# Side-chain requirements of a minibinder for a TM2 domain-containing protein

The target was a TM2 domain-containing protein from Parabacteroides, or possibly one domain of it. Its binding site comprised an N-terminal patch of mixed acidic and nonpolar residues and a hydrophobic helical surface rich in aromatic side chains.

Target sequence: MEADKVDKFLLANESKFPEYEIPIHRLLNFTPEQELILETTRFKRPGMILLVSIFFGTLGIDRFLTGDIVKGIIKLLTGGGLGIWWLADWFMITGVAKRKNMEKLNQIINI

Starting binder sequence: PPSEEELEERYKRRIEERKREIIENPEPIIFNFKTFAIILYSHIFFYFLYLKYPSPAIPILSFIFHLIVLLAIL

A model of the two together, with the target as the first chain:
Amino acid sequence: MEADKVDKFLLANESKFPEYEIPIHRLLNFTPEQELILETTRFKRPGMILLVSIFFGTLGIDRFLTGDIVKGIIKLLTGGGLGIWWLADWFMITGVAKRKNMEKLNQIINI
Amino acid sequence: PPSEEELEERYKRRIEERKREIIENPEPIIFNFKTFAIILYSHIFFYFLYLKYPSPAIPILSFIFHLIVLLAIL
């Protein structure tokens, strides 16, 4: 992948990943297949998921958005863990979203 | 075109700059606290309202109220 494209990707998406974890050397060595997949991949928006967690987190919608369907169902059935899980997720859900994004990026890297 | 070392430096610098701006400009912390308090209070309000008047209308009203508040902030 060209260096200018890597910098554009970083500018647009770096806030969606854990700090300092984007492997720039691996992005520079992407094959055309990996580049195409990266360009068509939508990463989760941790800020938007935080807003959903604050307003509707007791329904588990924030966990559904991160792809944690089982945790979302459990959170819904327990009423956000009687509110405790809901409040805890206000501080954790962005980190969860960023980790899921990093996992998706790693799947592209390992093709 | 930038080198790998230049890309790494830009990446690290942007992260450090954003962290510094959050520290020097704590308005997001103040906003988050006020938002936190309002949303926590409104959820507690609808919870106790449902306990006093157990109607399925109360969860629906809570959902609509929080949706309107979210849209107003956006």
């Amino acid at each position: 992948m060209e260096a200018d494209k890597v910098d554009k990707f970083l500018l647009a998406n770096e806030s969606k990943f854990p700090e300092y974890e984007i492997p720039i050397h691996r992005l520079l060595n992407f094959t055309p297949e990996q580049e195409l997949i990266l360009e068509t991949t939508r990463f989760k928006r941790p800020g938007m998921i935080l807003l959903v967690s604050i307003f509707f987190g007791t329904l588990g919608i924030d966990r559904f958005l991160t792809g944690d369907i089982v945790k979302g169902i459990i959170k819904l059935l327990t009423g956000g863990g009687l509110g405790i899980w809901w409040l805890a997720d206000w501080f954790m859900i962005t980190g969860v979203a960023k980790r899921k994004n990093m996992e998706k990026l790693n799947q592209i890297i390992n093709i | 075109p930038p080198s790998e070392e230049e890309l790494e430096e830009r990446y690290k610098r942007r992260i450090e700059e954003r962290k510094r701006e959050i520290i020097e400009n704590p308005e997001p912390i103040i906003f988050n606290f006020k938002t936190f308090a309002i949303i926590l209070y409104s959820h507690i309000f609808f919870y106790f309202l449902y306990l006093k008047y157990p109607s399925p209308a109360i969860p629906i009203l809570s959902f609509i109220f929080h949706l309107i508040v979210l849209l107003a902030i956006l």

In the 74-residue starting binder, helix 1 lay against the N-terminal patch, between target Ala3 and Leu28. Helices 2 and 3 covered the hydrophobic surface around target Phe55, Phe56, Trp86 and Trp90. All structures and mutational effects were computed, and none was measured in the laboratory. Each variant was made from, and compared with, the best design up to that point, called the template.

## The two patches of the site

The Leu7Val variant ranked about level with the template and was not kept. Leu7, in binder helix 1, had touched target Ala3, Val6, Asp7, Ile24 and Leu28, whereas the shorter valine reached only Ile24. The wider reach of leucine was apparently dispensable.

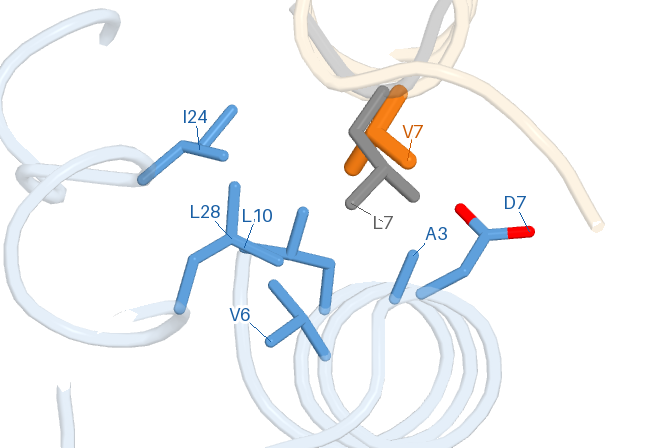
Leu7Val, with the old side chain in gray, the new one in orange, and target residues including Ala3, Ile24 and Leu28 in blue. The close-ups each come from a single predicted structure, whose polar contacts are dashed; the discussion ignores those that don't recur across predictions.

In helix 3, Leu67Asn was predicted to impair binding. Leucine had rested against target Phe56, and the variant could not be placed on the target with confidence. A polar amide is probably a poor substitute for a hydrocarbon beside that ring.

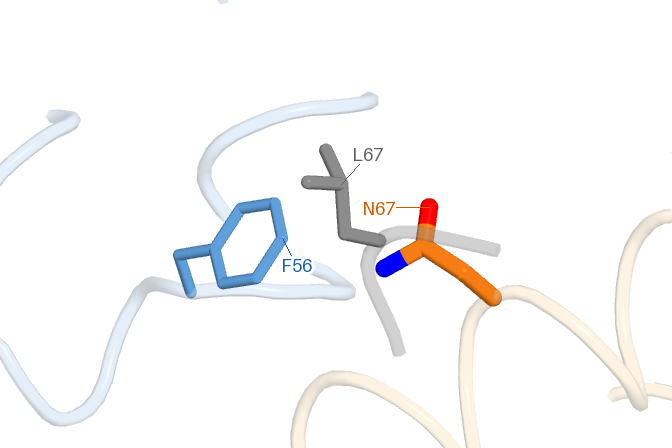
Leu67Asn, superimposed on the template's pose, beside target Phe56.

The double mutant Phe36Met/Leu70Phe ranked far higher and became the template. In helix 2, the flexible methionine kept the contact with target Trp90 and added Ile54. In helix 3, Leu70 had met only target Phe55, while the larger phenylalanine spanned Leu51, Val52, Phe55 and Phe56. Binder His43 and Leu74 also gained packing against target Phe55 and Met48, respectively. Fuller coverage of the hydrophobic surface probably explained the gain, although neither mutation was tested alone.

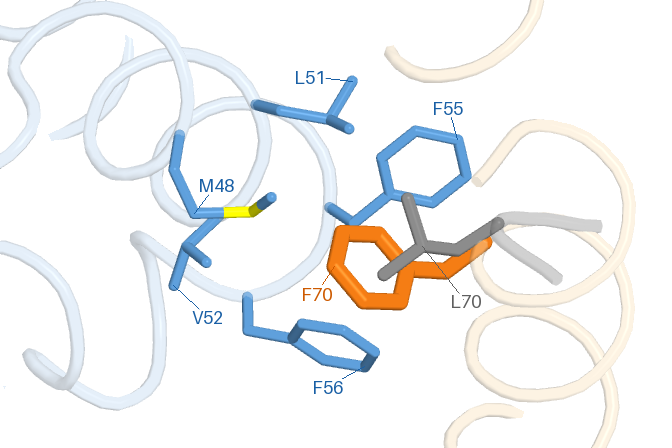
Leu70Phe among target Met48, Leu51, Val52, Phe55 and Phe56.

## Helix 1 around target Glu14

Tyr11Asn lowered the ranking. The binder's tyrosine had lain against target Leu10, Glu14, Tyr20, Ile22 and Ile24 and hydrogen-bonded to the loop backbone at Tyr20, Glu21 and Ile22. Asparagine retained only Leu10, and binder Arg14 lost its salt bridge to target Glu14. Although asparagine can form hydrogen bonds, it was presumably too short to reach the loop.

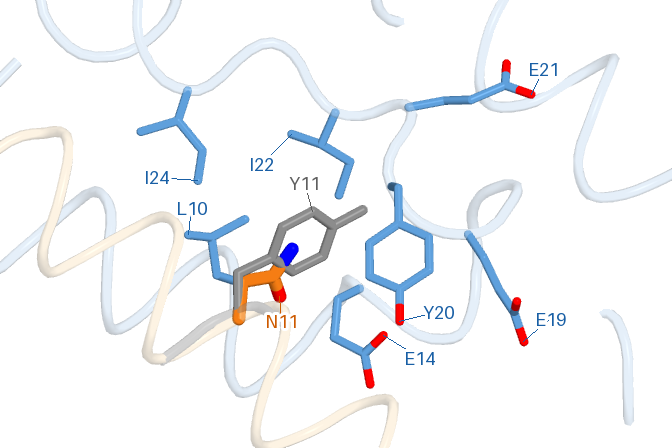
Tyr11Asn with target Leu10, Glu14, Ile24 and the loop from Glu19 to Ile22.

Arg18Lys made little difference to predicted binding, so arginine stayed. Lysine gave up the packing against target Glu14 but preserved the salt bridge to it, suggesting that either positive side chain could serve.

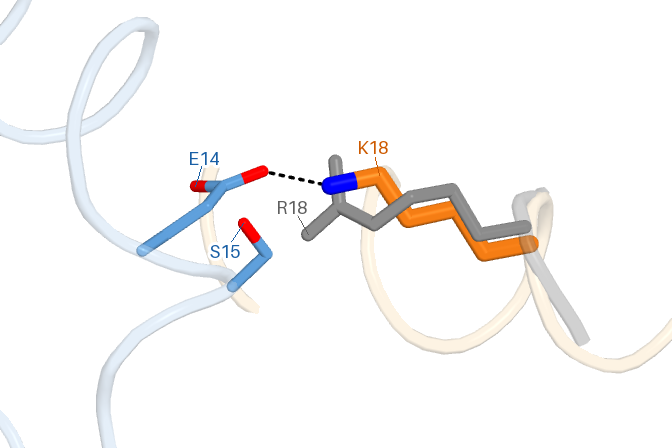
Arg18Lys next to target Glu14 and Ser15.

## Helices 2 and 3 against the aromatic surface

With Phe70Tyr, the design ranked far lower. Phenylalanine had nestled among target Leu51, Val52, Phe55 and Phe56, but the tyrosine variant yielded no reliable model of the complex. The added hydroxyl may have crowded these residues or been buried without a hydrogen-bonding partner.

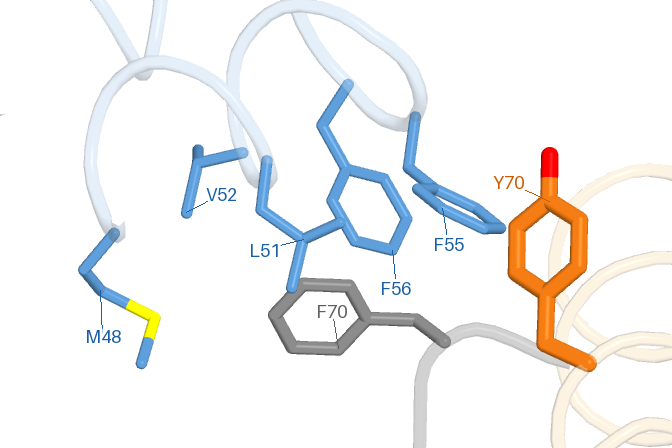
Phe70Tyr, overlaid on the template's pose, with target Leu51, Val52, Phe55 and Phe56.

Leu40Ile was predicted to impair binding severely. Leucine, in helix 2, had contacted target Trp86 and Leu87, whereas isoleucine kept Leu87 and traded Trp86 for Trp90. Because the isomers are similarly hydrophobic, shape was the likely cause: branching next to the backbone may have steered the side chain away from Trp86.

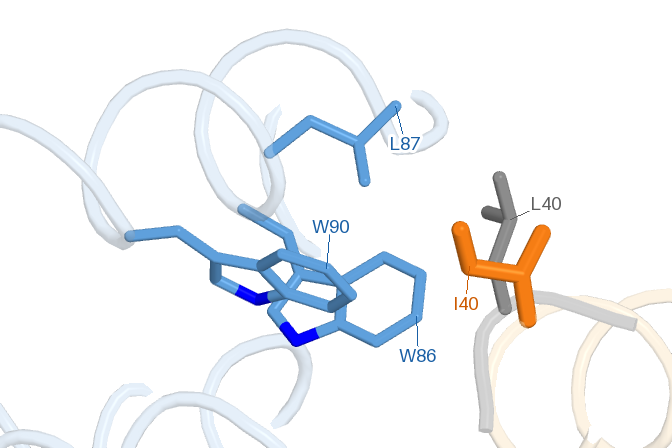
Leu40Ile beside target Trp86, Leu87 and Trp90.

## The middle of helix 1

The Tyr11Lys variant fell far below the template. Its position on the target was uncertain, so no new contacts could be assigned. Lysine is long, but it probably could replace neither the flat ring against target Leu10 and Ile24 nor the tyrosine's hydrogen bonds to the loop.

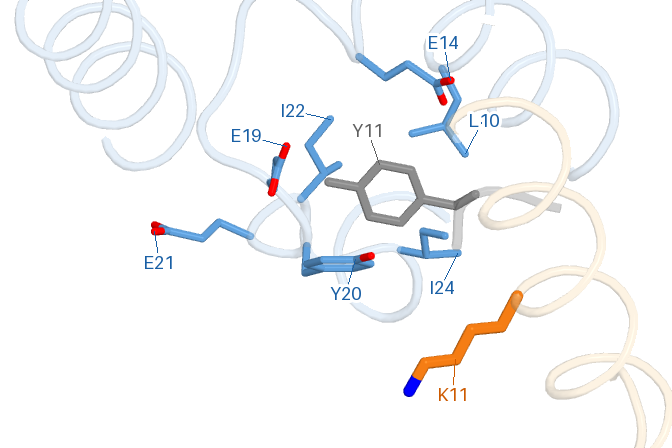
Tyr11Lys, placed in the template's pose, with target Leu10, Glu14, Tyr20, Ile22 and Ile24.

Weaker binding was predicted for Arg14Leu. Leucine maintained the packing against target Leu11 and Glu14 and added Leu10, but it could not form the arginine's salt bridges to Asp7 and Glu14. On this acidic stretch, charge pairing seemed to be worth more than extra nonpolar contact.

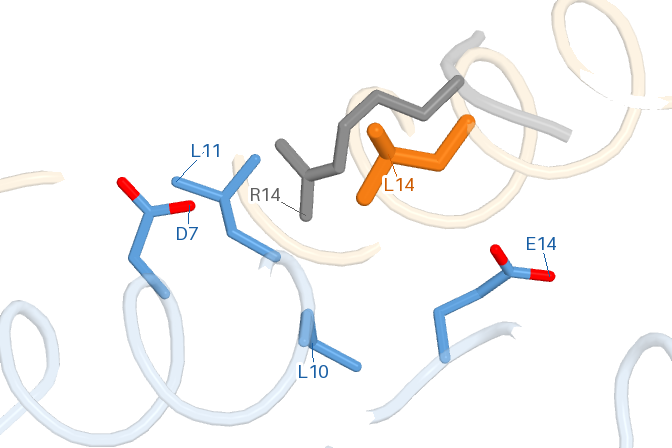
Arg14Leu facing target Asp7, Leu10, Leu11 and Glu14.

## Nonpolar contacts across both patches

Together, Leu7Ile/Ile39Glu ranked far lower. Ile7 kept only target Ala3 and Ile24. Glu39 still touched target Ile54 and Phe55, but it brought a carboxylate to a nonpolar surface. Nearby, binder Leu40 lost target Trp86, and binder His43 lost both its packing against target Phe55 and its hydrogen bond to that residue's backbone. The earlier tolerance of valine at position 7 made glutamate the likelier cause, though the pair was not separated.

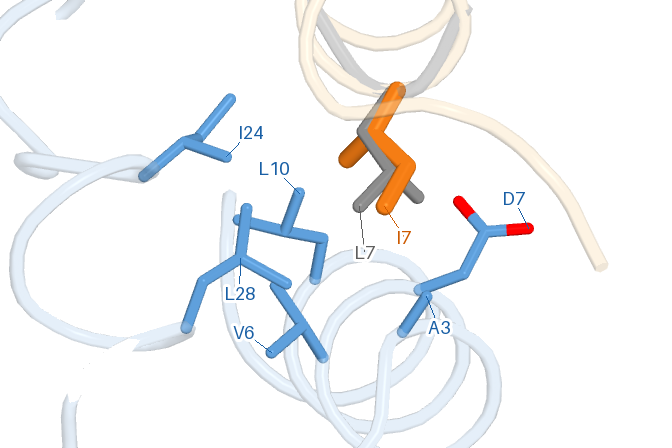
Leu7Ile with target Ala3, Val6, Asp7, Ile24 and Leu28.

His66Ile brought a large drop in predicted binding. Histidine, in helix 3, had touched target Phe55, and isoleucine reached Phe56 as well. However, binder His43 lost its hydrogen bond and packing with target Phe55, and binder Phe70 lost target Val52. The local gain may therefore have come at the expense of the neighbors' fit.

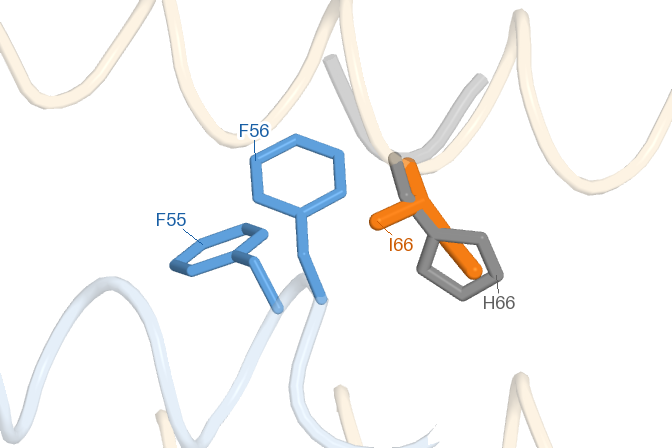
His66Ile against target Phe55 and Phe56.

Leu7Arg ranked far below the template, and no dependable binding arrangement emerged for it. Leucine had occupied a largely nonpolar niche lined by target Ala3, Val6, Ile24 and Leu28. A long, charged side chain probably fitted poorly there, despite the nearby target Asp7.

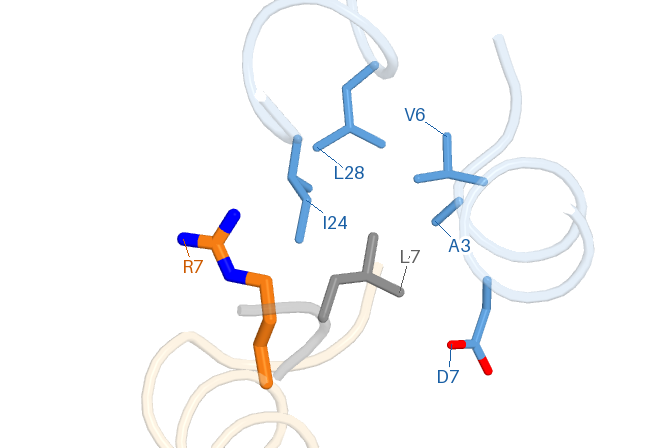
Leu7Arg, superimposed on the template's pose, among target Ala3, Val6, Asp7, Ile24 and Leu28.

The combination Met36Lys/Phe70Leu was predicted to impair binding greatly. Lysine kept target Trp90 but lost Ile54, and leucine kept target Leu51, Phe55 and Phe56 but lost Val52. Binder Ile73 and Leu74 also parted from target Phe55 and Met48, and new contacts by binder Ile30 and Phe31 evidently did not compensate. The added charge, the missing ring or both could have been responsible.

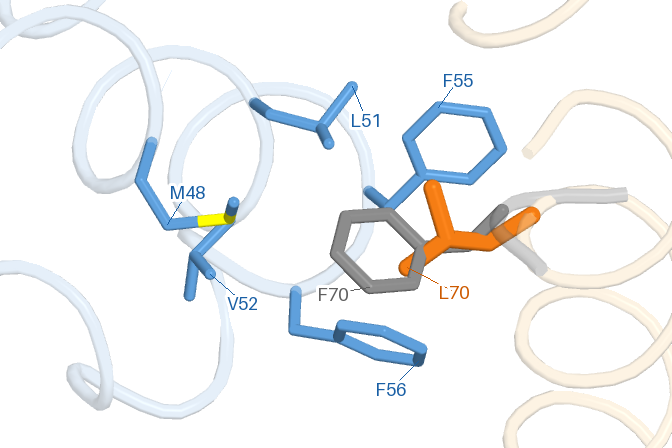
Phe70Leu with target Met48, Leu51, Val52, Phe55 and Phe56.

## Helix 2 along target Leu50 to Phe55

Ile39Val ranked higher and was carried forward. Valine, shorter by one carbon, touched the same target residues, Ile54 and Phe55. Binder Thr35 gained contact with target Phe55 and binder His66 with Phe56, while binder His43 no longer packed against Phe55. Less bulk may have let the helices settle differently, but the contacts offered no clear explanation.

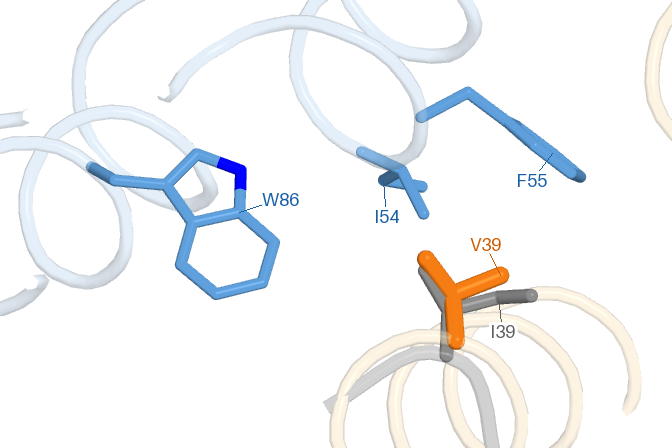
Ile39Val near target Ile54, Phe55 and Trp86.

Asn32Leu was predicted to improve binding and joined the template. Asparagine had only grazed target Leu50, whereas leucine packed against it. Replacing the amide with a nonpolar group of similar size probably extended the hydrophobic interface at its edge.

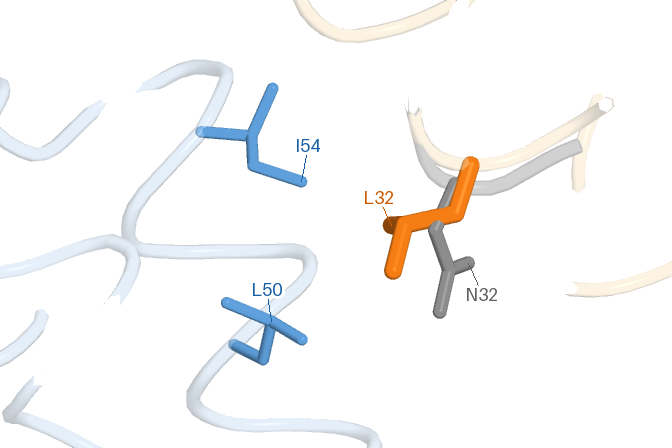
Asn32Leu alongside target Leu50 and Ile54.

Val39Gly left the ranking essentially unchanged, and valine was retained. Valine had packed against target Ile54 and Phe55, while glycine merely skimmed these residues and Trp86. Neighbors may have made up the difference, since binder Thr35 reached target Ile54 and binder His43 regained its packing and backbone hydrogen bond with target Phe55.

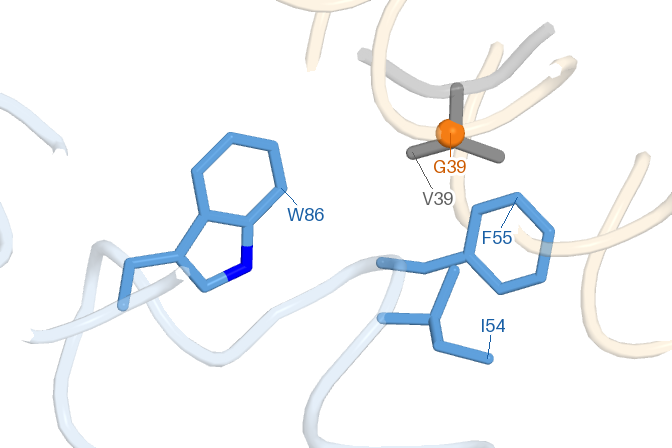
Val39Gly with target Ile54, Phe55 and Trp86.

## The interface as a whole

The best design carried Asn32Leu/Phe36Met/Ile39Val/Leu70Phe. It ranked far higher than the starting binder, and its interface was predicted with confidence.

Final binder sequence: PPSEEELEERYKRRIEERKREIIENPEPIIFLFKTMAIVLYSHIFFYFLYLKYPSPAIPILSFIFHLIVFLAIL

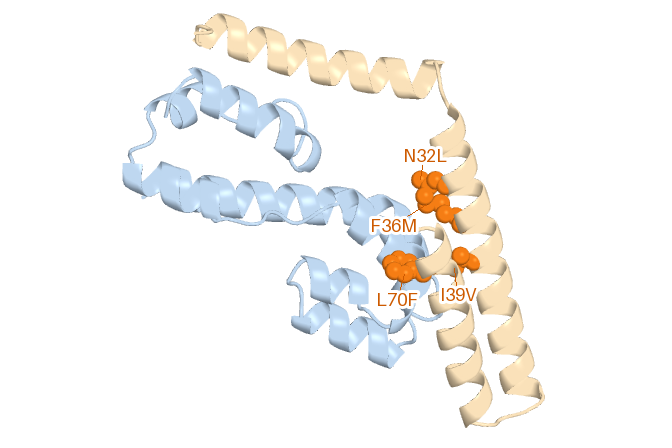
The final complex, with the target in pale blue, the binder in pale orange and the side chains that differ from the start as orange spheres.

At the N-terminal patch, the predictions favored a binder that combined packing with polar recognition. Binder position 11 was best served by tyrosine, which both packed against the target and bonded to its loop backbone. Arginine at 14 and either arginine or lysine at 18 complemented the acidic surface, while leucine or valine sufficed at 7.

On the hydrophobic surface, the predictions favored leucine at binder positions 32, 40 and 67, methionine at 36 together with phenylalanine at 70, histidine at 66, and a small, uncharged residue at 39. They argued against charged or polar replacements at positions 7, 67 and 70 and, less certainly, against charge at 36 and 39. They also disfavored isoleucine at 40 and 66 and leucine at 14, suggesting that a hydrophobic side chain suited this target only where its shape fitted and it displaced no useful polar interaction.